The starting design is a nanobody whose three binding loops, CDR1 to CDR3, rest against a DUF6883 domain-containing protein from Nostocales.

Target: MKLPNPECAIVEIDKIAGYCLNPEHPEGKHKARVFKSALDLDLDDAEELQAILLQAVVNYDAIPGKRNPYGQKYIIDFPLNRSDKQAIIQSVWIVLNNEGFPRLVTCYVI

Starting nanobody: QVKLQESGGGLVQPGESLTLSCAVSVRGFRDYALGWYRQAPGKQREMVASIIFVGGTKYLDSVKGRFTVSRDNTKNTVKLQMNSLKPEDTAIYYCNAFDLFSEGDYEYWGQGTQVTVSS

The predicted pose of the binder on its target:
Amino acid sequence: MKLPNPECAIVEIDKIAGYCLNPEHPEGKHKARVFKSALDLDLDDAEELQAILLQAVVNYDAIPGKRNPYGQKYIIDFPLNRSDKQAIIQSVWIVLNNEGFPRLVTCYVI
Amino acid sequence: QVKLQESGGGLVQPGESLTLSCAVSVRGFRDYALGWYRQAPGKQREMVASIIFVGGTKYLDSVKGRFTVSRDNTKNTVKLQMNSLKPEDTAIYYCNAFDLFSEGDYEYWGQGTQVTVSS
């Protein structure tokens, strides 16, 4: 199934640049390392990855994840070809109870 | 590694006000939903107020109009302004932080601060 209002999805650049692709983040650095090795994506590519995620939320089906008191999580796995490399990206989204659109929680290569 | 510390509890008379404050030691404070819970002796803990964004608040029905939750993302604090206090508001008040934007549903609790409204 598609997420509600996927055209209104929010992918904050600070989440991508500050965590997912940030080699200096205490917890996110391992994700950043795999993005670099698997797809040649690094911190300088944060806006490109943001655009890729915004397109993925529109184009790919989601699987429901865990519900929590503030909203419902969803998982979108999608393939990405870049720099003659291919990987599957797992992206986690949340639709908050008081909103009707997805927000990116995190993403990483699987 | 997330630490929460409440302050501002005490003994007051009915109709008086208190301000509770919670300092949250965490990276990425903006990504947390913050909440205040309370537990009276022999009762289940209940959510009193929560705040996701500055305008995204929710309140227990019995405190609407009397309590106001707010957050300061520069100081990493969440506050609960409690006005028109009643004896039934007597409880231990706990600060809660919920990591909205991790793949896990991690939540963290403070140690609590006592609020006593004399009868």

Residues are numbered sequentially along each chain, not by an antibody scheme. All the complexes here are models, and the binding outcomes are predictions drawn from them.

The binder's Ala33, Ser50, Ile52, Phe98 and Leu100 gather around Tyr70, in a target loop. Binder Phe53 and Phe101 lie against the target's strands, while binder Asp31, Glu103 and Asp105 form salt bridges with target Lys15, Lys31 and Lys73, respectively. This design is the initial running best.

The first mutant carries F53V and D105L, and its predicted binding is much weaker than that of the running best. In CDR2, Phe53 had packed against target Leu96 and Arg103. In CDR3, Asp105 had hydrogen-bonded to target Asn68 and paired with Lys73. Valine has less reach and leucine cannot make either polar contact, but with no reliable pose, the cause remains open.

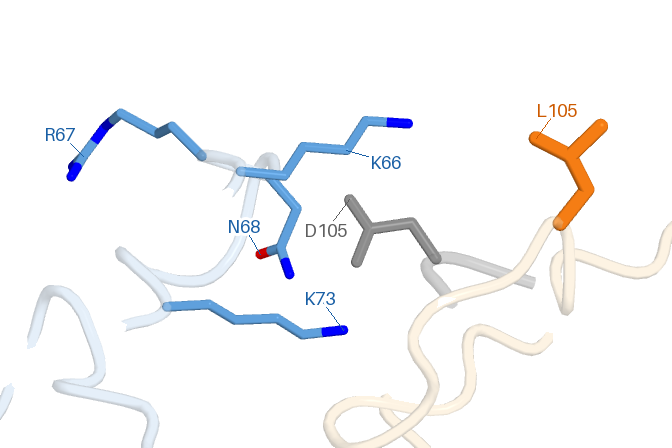
D105L, overlaid on the earlier pose near target Asn68 and Lys73, with the old side chain gray, the new one orange and target residues blue. Dashes in these pictures mark polar contacts in a single prediction; the description keeps to bonds found in a majority of the models.

For the R27L and D31R mutant, the predicted strength of binding shrinks. These CDR1 positions had contacted target Pro26 and Lys15, respectively. The new pose is uncertain, though replacing a lysine's acidic partner with arginine plausibly turns attraction into repulsion.

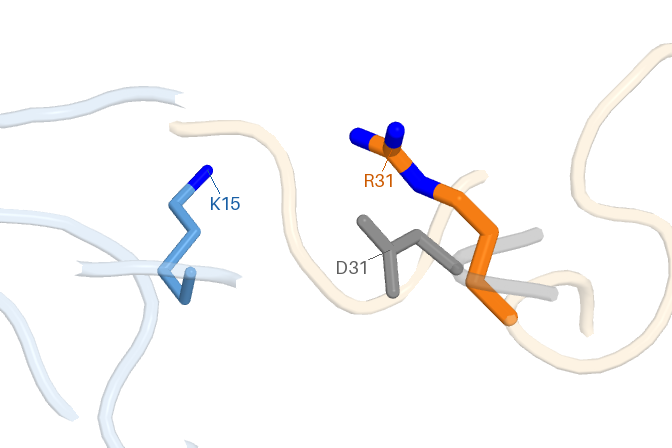
D31R beside target Lys15.

Computationally, the binder carrying I52Y and F101M binds comparably to the running best. Tyr52 keeps the contact with target Tyr70 and also reaches Leu96 and Asn98. Met101 retains the backbone hydrogen bond to target Lys15 and the packing on Val105, but loses Arg103. Gain and loss may cancel, and neither replacement is kept.

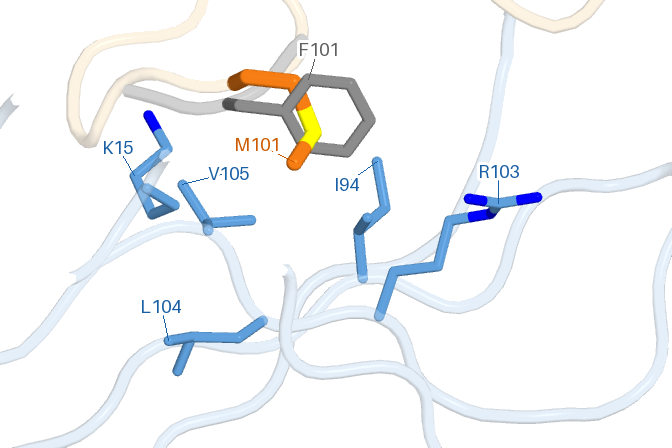
F101M among target Lys15, Ile94, Arg103 and Val105.

With I52G and E103D, predicted binding deteriorates, and the complex cannot be modeled with confidence. Glycine removes a side chain that lay against target Tyr70, while aspartate shortens the one that reached target Lys31. Either could contribute.

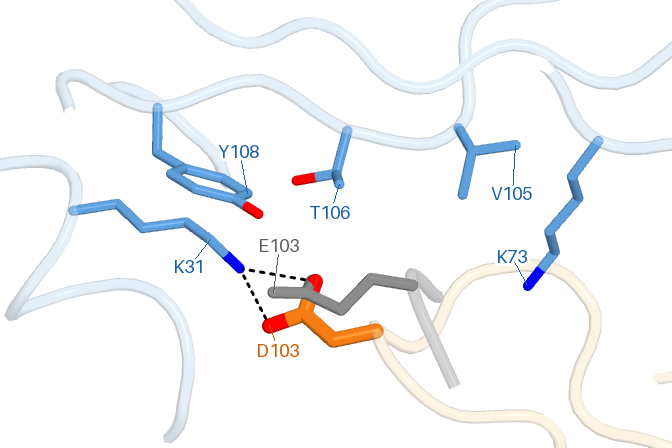
E103D near target Lys31, Lys73 and Tyr108.

The I52L and F101E mutant is predicted to bind more weakly than the running best. No dependable pose emerges. Leucine reshapes a contact with target Tyr70, and glutamate puts a charge where a ring had packed on target Arg103 and Val105. Despite the nearby arginine, that partly hydrophobic surface may suit an acid poorly.

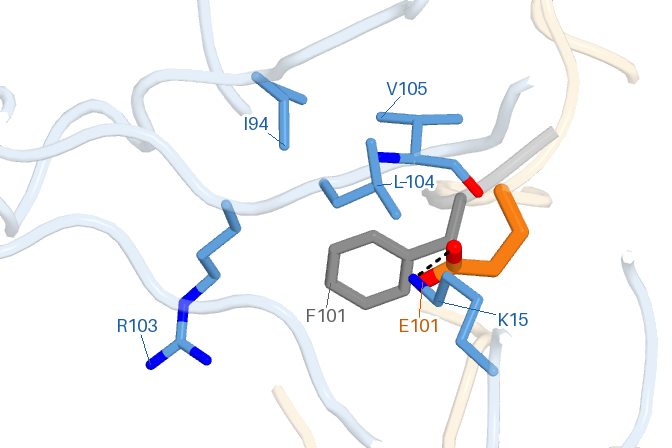
F101E near target Lys15, Arg103 and Val105.

For L34V and V54T, the computed strength of binding grows. Neither position previously had a steady contact. Now Val34 in CDR1 grazes target Tyr70, and Thr54 in CDR2 brushes target Glu99 and Arg103, charged neighbors that may prefer its hydroxyl to a methyl. Binder Arg30 also gains a salt bridge with target Glu12, suggesting a small shift in seating. Both replacements enter the running best.

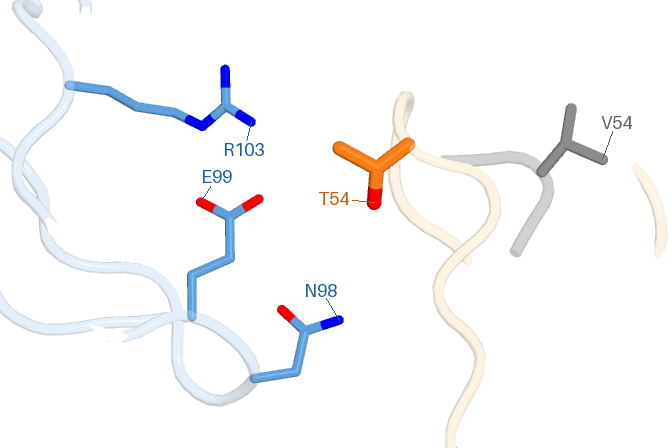
V54T near target Asn98, Glu99 and Arg103, with the old binder overlaid on the new pose.

In the model, the binder carrying G56N and F98G compares unfavorably with the running best. Asn56 adds a backbone hydrogen bond to target Asn98. However, binder Phe98 had covered target Asn68, Pro69 and Tyr70, and glycine only skims the tyrosine. The interface rearranges: binder Ile52 leaves Tyr70 for target Asn98 and Glu99, and binder Gly35 gains a backbone hydrogen bond to Tyr70. The binder's Arg30 salt bridge and Phe101 hydrogen bond disappear.

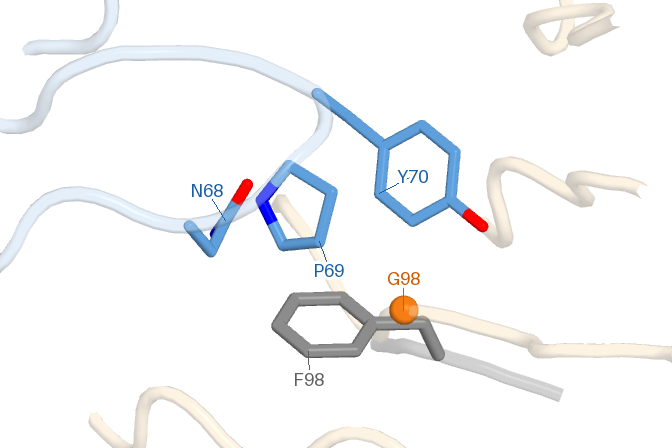
F98G beside target Asn68, Pro69 and Tyr70.

With F53Y and E103I, binding probably deteriorates. Tyr53 loses target Leu96 and hardly reaches Arg103, so the added hydroxyl may not fit there. Ile103 gives up the salt bridge to target Lys31, keeps contact with Tyr108 and adds Val92. Binder residues 101 and 104 also lose their backbone hydrogen bonds to target Lys15 and Lys73.

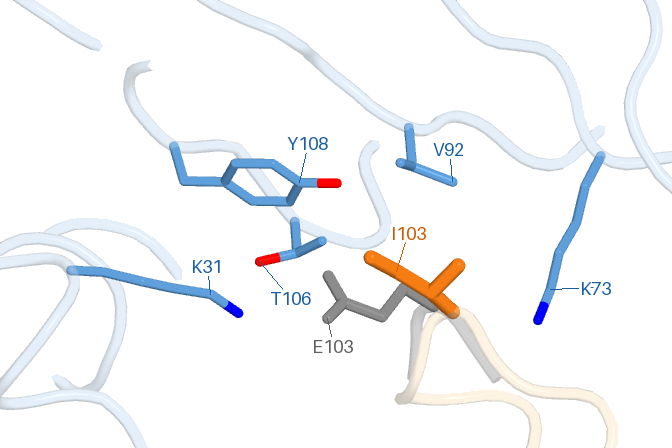
E103I among target Lys31, Val92 and Tyr108.

Predicted binding for T54R and F98Y is weaker than that of the running best. Arg54 brings positive charge close to target Arg103, a likely penalty. Tyr98 gains a hydrogen bond to target Asn68 but loses the packing on Pro69, and the bridge from binder Arg30 to target Glu12 breaks.

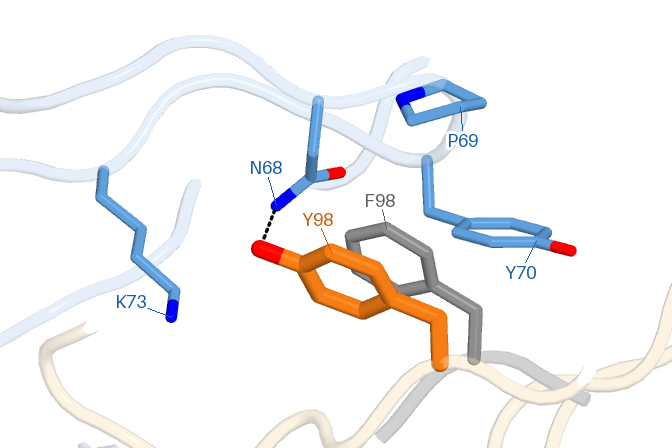
F98Y near target Asn68, Pro69, Tyr70 and Lys73.

For S50P and F53N, the expected strength of binding falls. Pro50 still rests on target Tyr70, but the small, polar Asn53 holds neither target Leu96 nor Arg103. Binder Phe101 moves from target Val105 to Ile94, and the Arg30 bridge is lost. New contacts from binder Glu103 to target Lys73 and Thr106 apparently do not compensate.

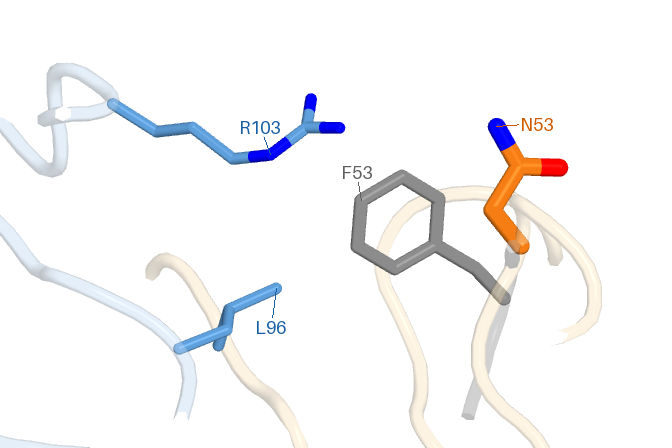
F53N beside target Leu96 and Arg103.

Computationally, the G35K mutant binds far less favorably than the running best. Binder Gly35, at the end of CDR1, lies just within reach of target Tyr70. There is no trustworthy pose to inspect, but a long, charged side chain probably crowds the space the tyrosine occupies.

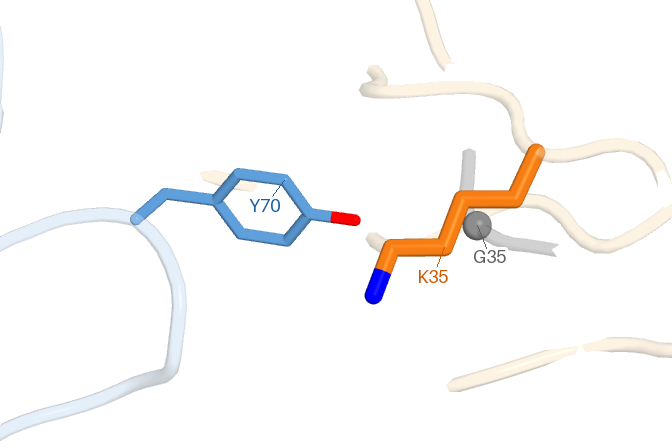
G35K beside target Tyr70.

With L100G, predicted binding deteriorates sharply. The leucine's packing on target Tyr70 vanishes. Binder Gly100 and Asp105 gain hydrogen bonds to target Asn68, binder Phe101 trades target Val105 for Ile94 and Leu96, and binder Gly104 releases target Lys73. This lone replacement suggests that new hydrogen bonds cannot make up for lost hydrophobic cover and a looser CDR3.

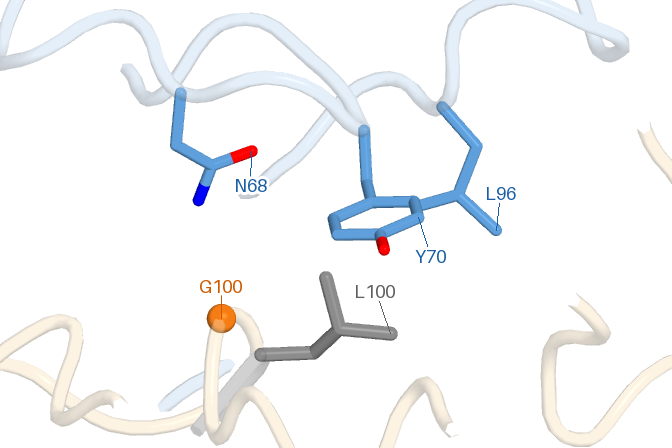
L100G near target Asn68, Tyr70 and Leu96.

The E103V mutant has predicted binding on par with the running best. It loses the salt bridge to target Lys31 and the packing on Tyr108, but makes a backbone hydrogen bond to Lys73. Binder Phe101 also loses its hydrogen bond to target Lys15. The Lys31 bridge therefore seems dispensable, though valine is not carried forward.

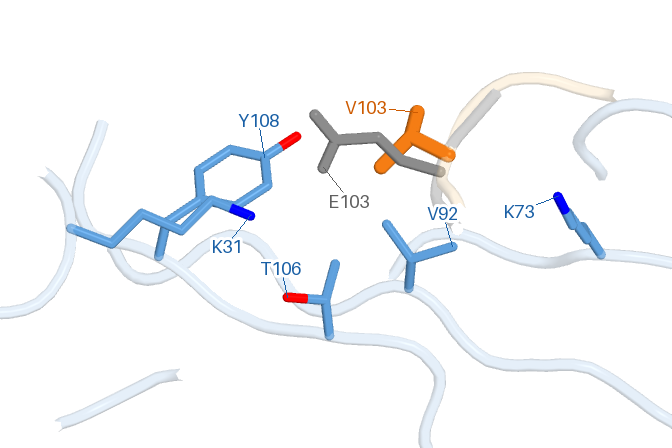
E103V among target Lys31, Lys73, Val92 and Tyr108.

For G35Y and I52Y, the computed strength of binding drops steeply, leaving no credible pose. Both positions border target Tyr70. Because Tyr52 was tolerated in an earlier pair, bulk at binder position 35 is the likelier cause, as the lysine there also suggested.

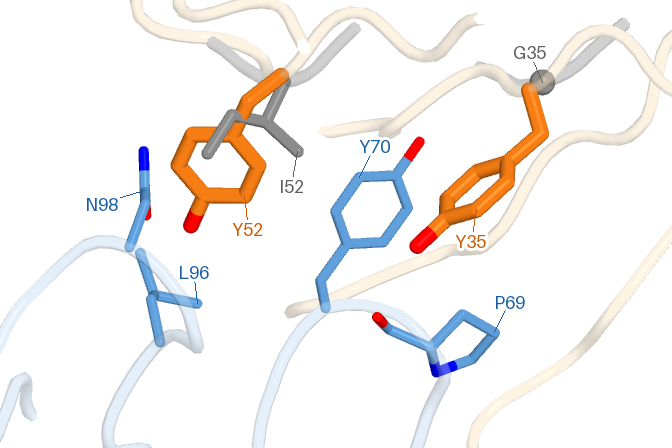
I52Y and G35Y near target Pro69, Tyr70, Leu96 and Asn98.

In the model, the binder carrying G104P binds far more favorably than the running best. Proline gives up glycine's backbone hydrogen bond to target Lys73 and makes only glancing contact with it. Its neighbors gain: binder Glu103 forms a salt bridge with Lys73 and packs on target Val92, while binder Asp105 recovers its hydrogen bond to target Asn68. Proline restricts the backbone, so it may hold CDR3 in a shape that presents both acids well. This mutant becomes the running best.

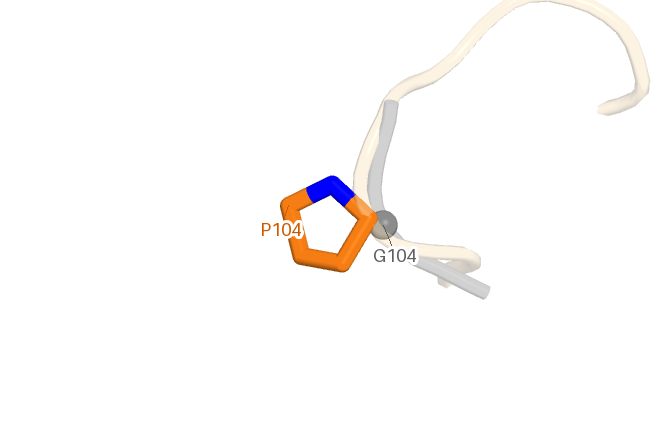
G104P, with no target residue close enough to be drawn.

With I52L and F98M, binding probably worsens. Leu52 still meets target Tyr70, and Met98 still covers target Asn68, Pro69 and Tyr70, so the direct contacts explain little. Farther away, binder Arg30 loses target Glu12, and binder Phe101 leaves target Arg103 and Val105, hinting that side-chain shape affects how the whole binder sits.

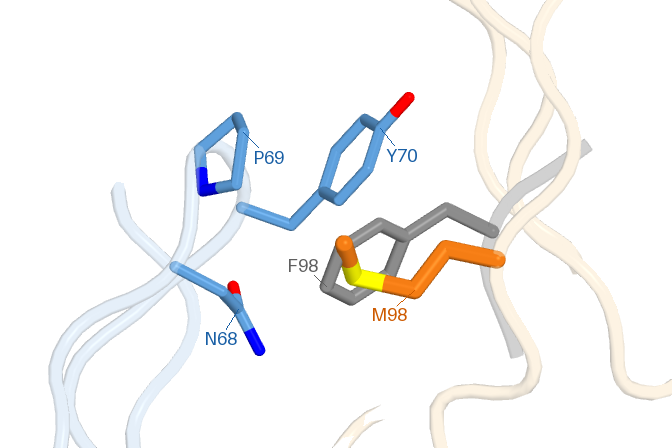
F98M beside target Asn68, Pro69 and Tyr70.

The G56Q and K58Q mutant is predicted to bind more strongly than the running best. Neither CDR2 position had a steady contact before. Gln56 now lightly touches target Asn97, Asn98 and Glu99, and Gln58 skims target Pro69, Tyr70 and Asn97. Neutral, polar side chains may suit these loops, although such faint contacts explain the gain only partly. Both replacements join the running best.

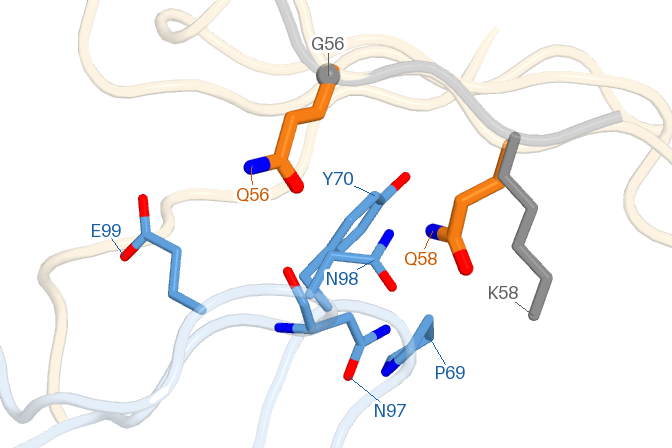
G56Q and K58Q near target Pro69, Tyr70, Asn97, Asn98 and Glu99.

For T54I and F98Y, the predicted strength of binding shrinks greatly. Ile54 brushes target Leu96, Glu99 and Arg103, while Tyr98 keeps the phenylalanine's packing partners. Binder Arg30 moves away from target Glu12 and Lys15, and binder Phe101 loses target Arg103. The modest local changes do not account for so large a drop.

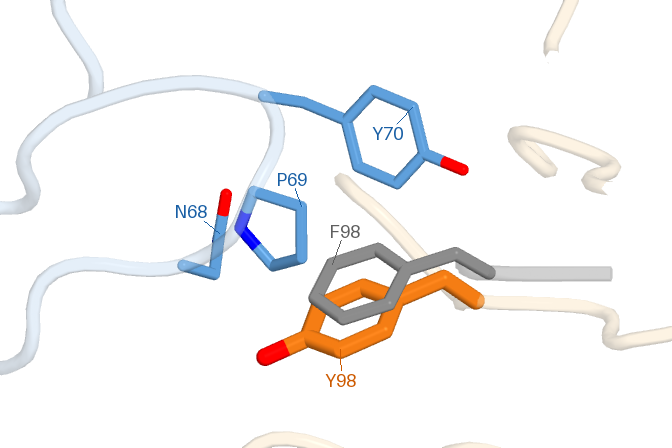
F98Y against target Asn68, Pro69 and Tyr70.

Computationally, the binder carrying G35M and L100Y fares far worse than the running best. Its pose is unresolved, but both replacements add bulk beside target Tyr70 and may leave that ring too little room.

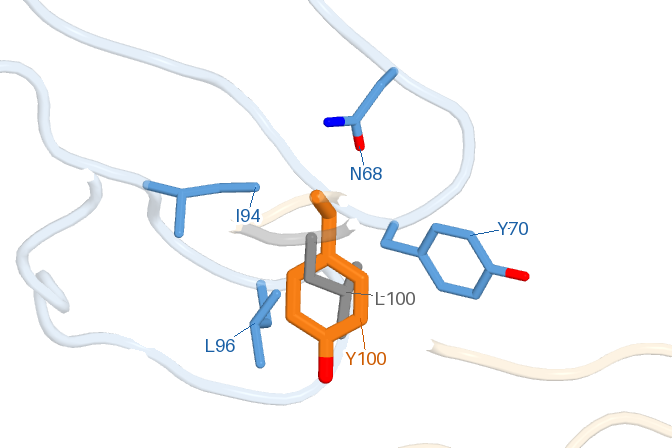
L100Y near target Asn68, Tyr70, Ile94 and Leu96.

The best design overall combines L34V, V54T, G56Q, K58Q and G104P. It has a confidently modeled interface and is predicted to bind far better than the start.

Final nanobody: QVKLQESGGGLVQPGESLTLSCAVSVRGFRDYAVGWYRQAPGKQREMVASIIFTGQTQYLDSVKGRFTVSRDNTKNTVKLQMNSLKPEDTAIYYCNAFDLFSEPDYEYWGQGTQVTVSS

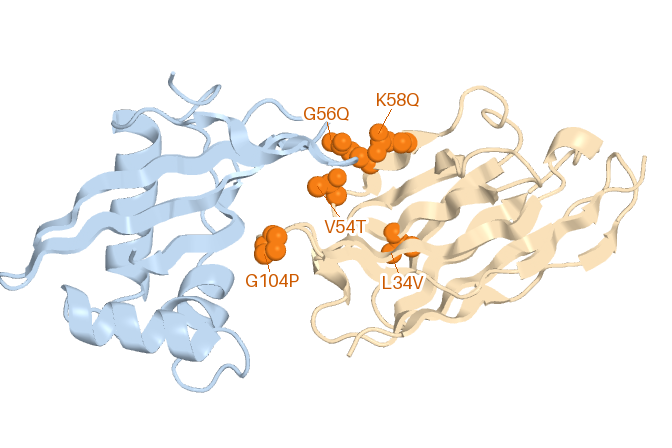
The final complex, with the target pale blue, the binder pale orange and side chains that differ from the start shown as orange spheres.

The predictions favor a snug, largely hydrophobic enclosure for target Tyr70, built from binder Ala33, framework Met47, Ser50, Ile52, Phe98 and Leu100, with glycine leaving room at 35. Binder Phe53 covers target Leu96 and Arg103, and binder Phe101 lies against that arginine and Lys15. Every mutant that changes Phe53 or Phe98 has weaker predicted binding, although each also carries a second replacement.

Around this core, the models favor complementary charges: binder Asp31 for target Lys15, Arg30 for Glu12, and Glu103 and Asp105 for Lys73. Proline at binder position 104 brings the clearest single gain, and neutral, polar side chains at 54, 56 and 58 accompany improvements at the edge. The predictions argue against adding bulk at binder position 35, stripping the side chain from 100, or pointing new positive charge toward target Lys15 or Arg103.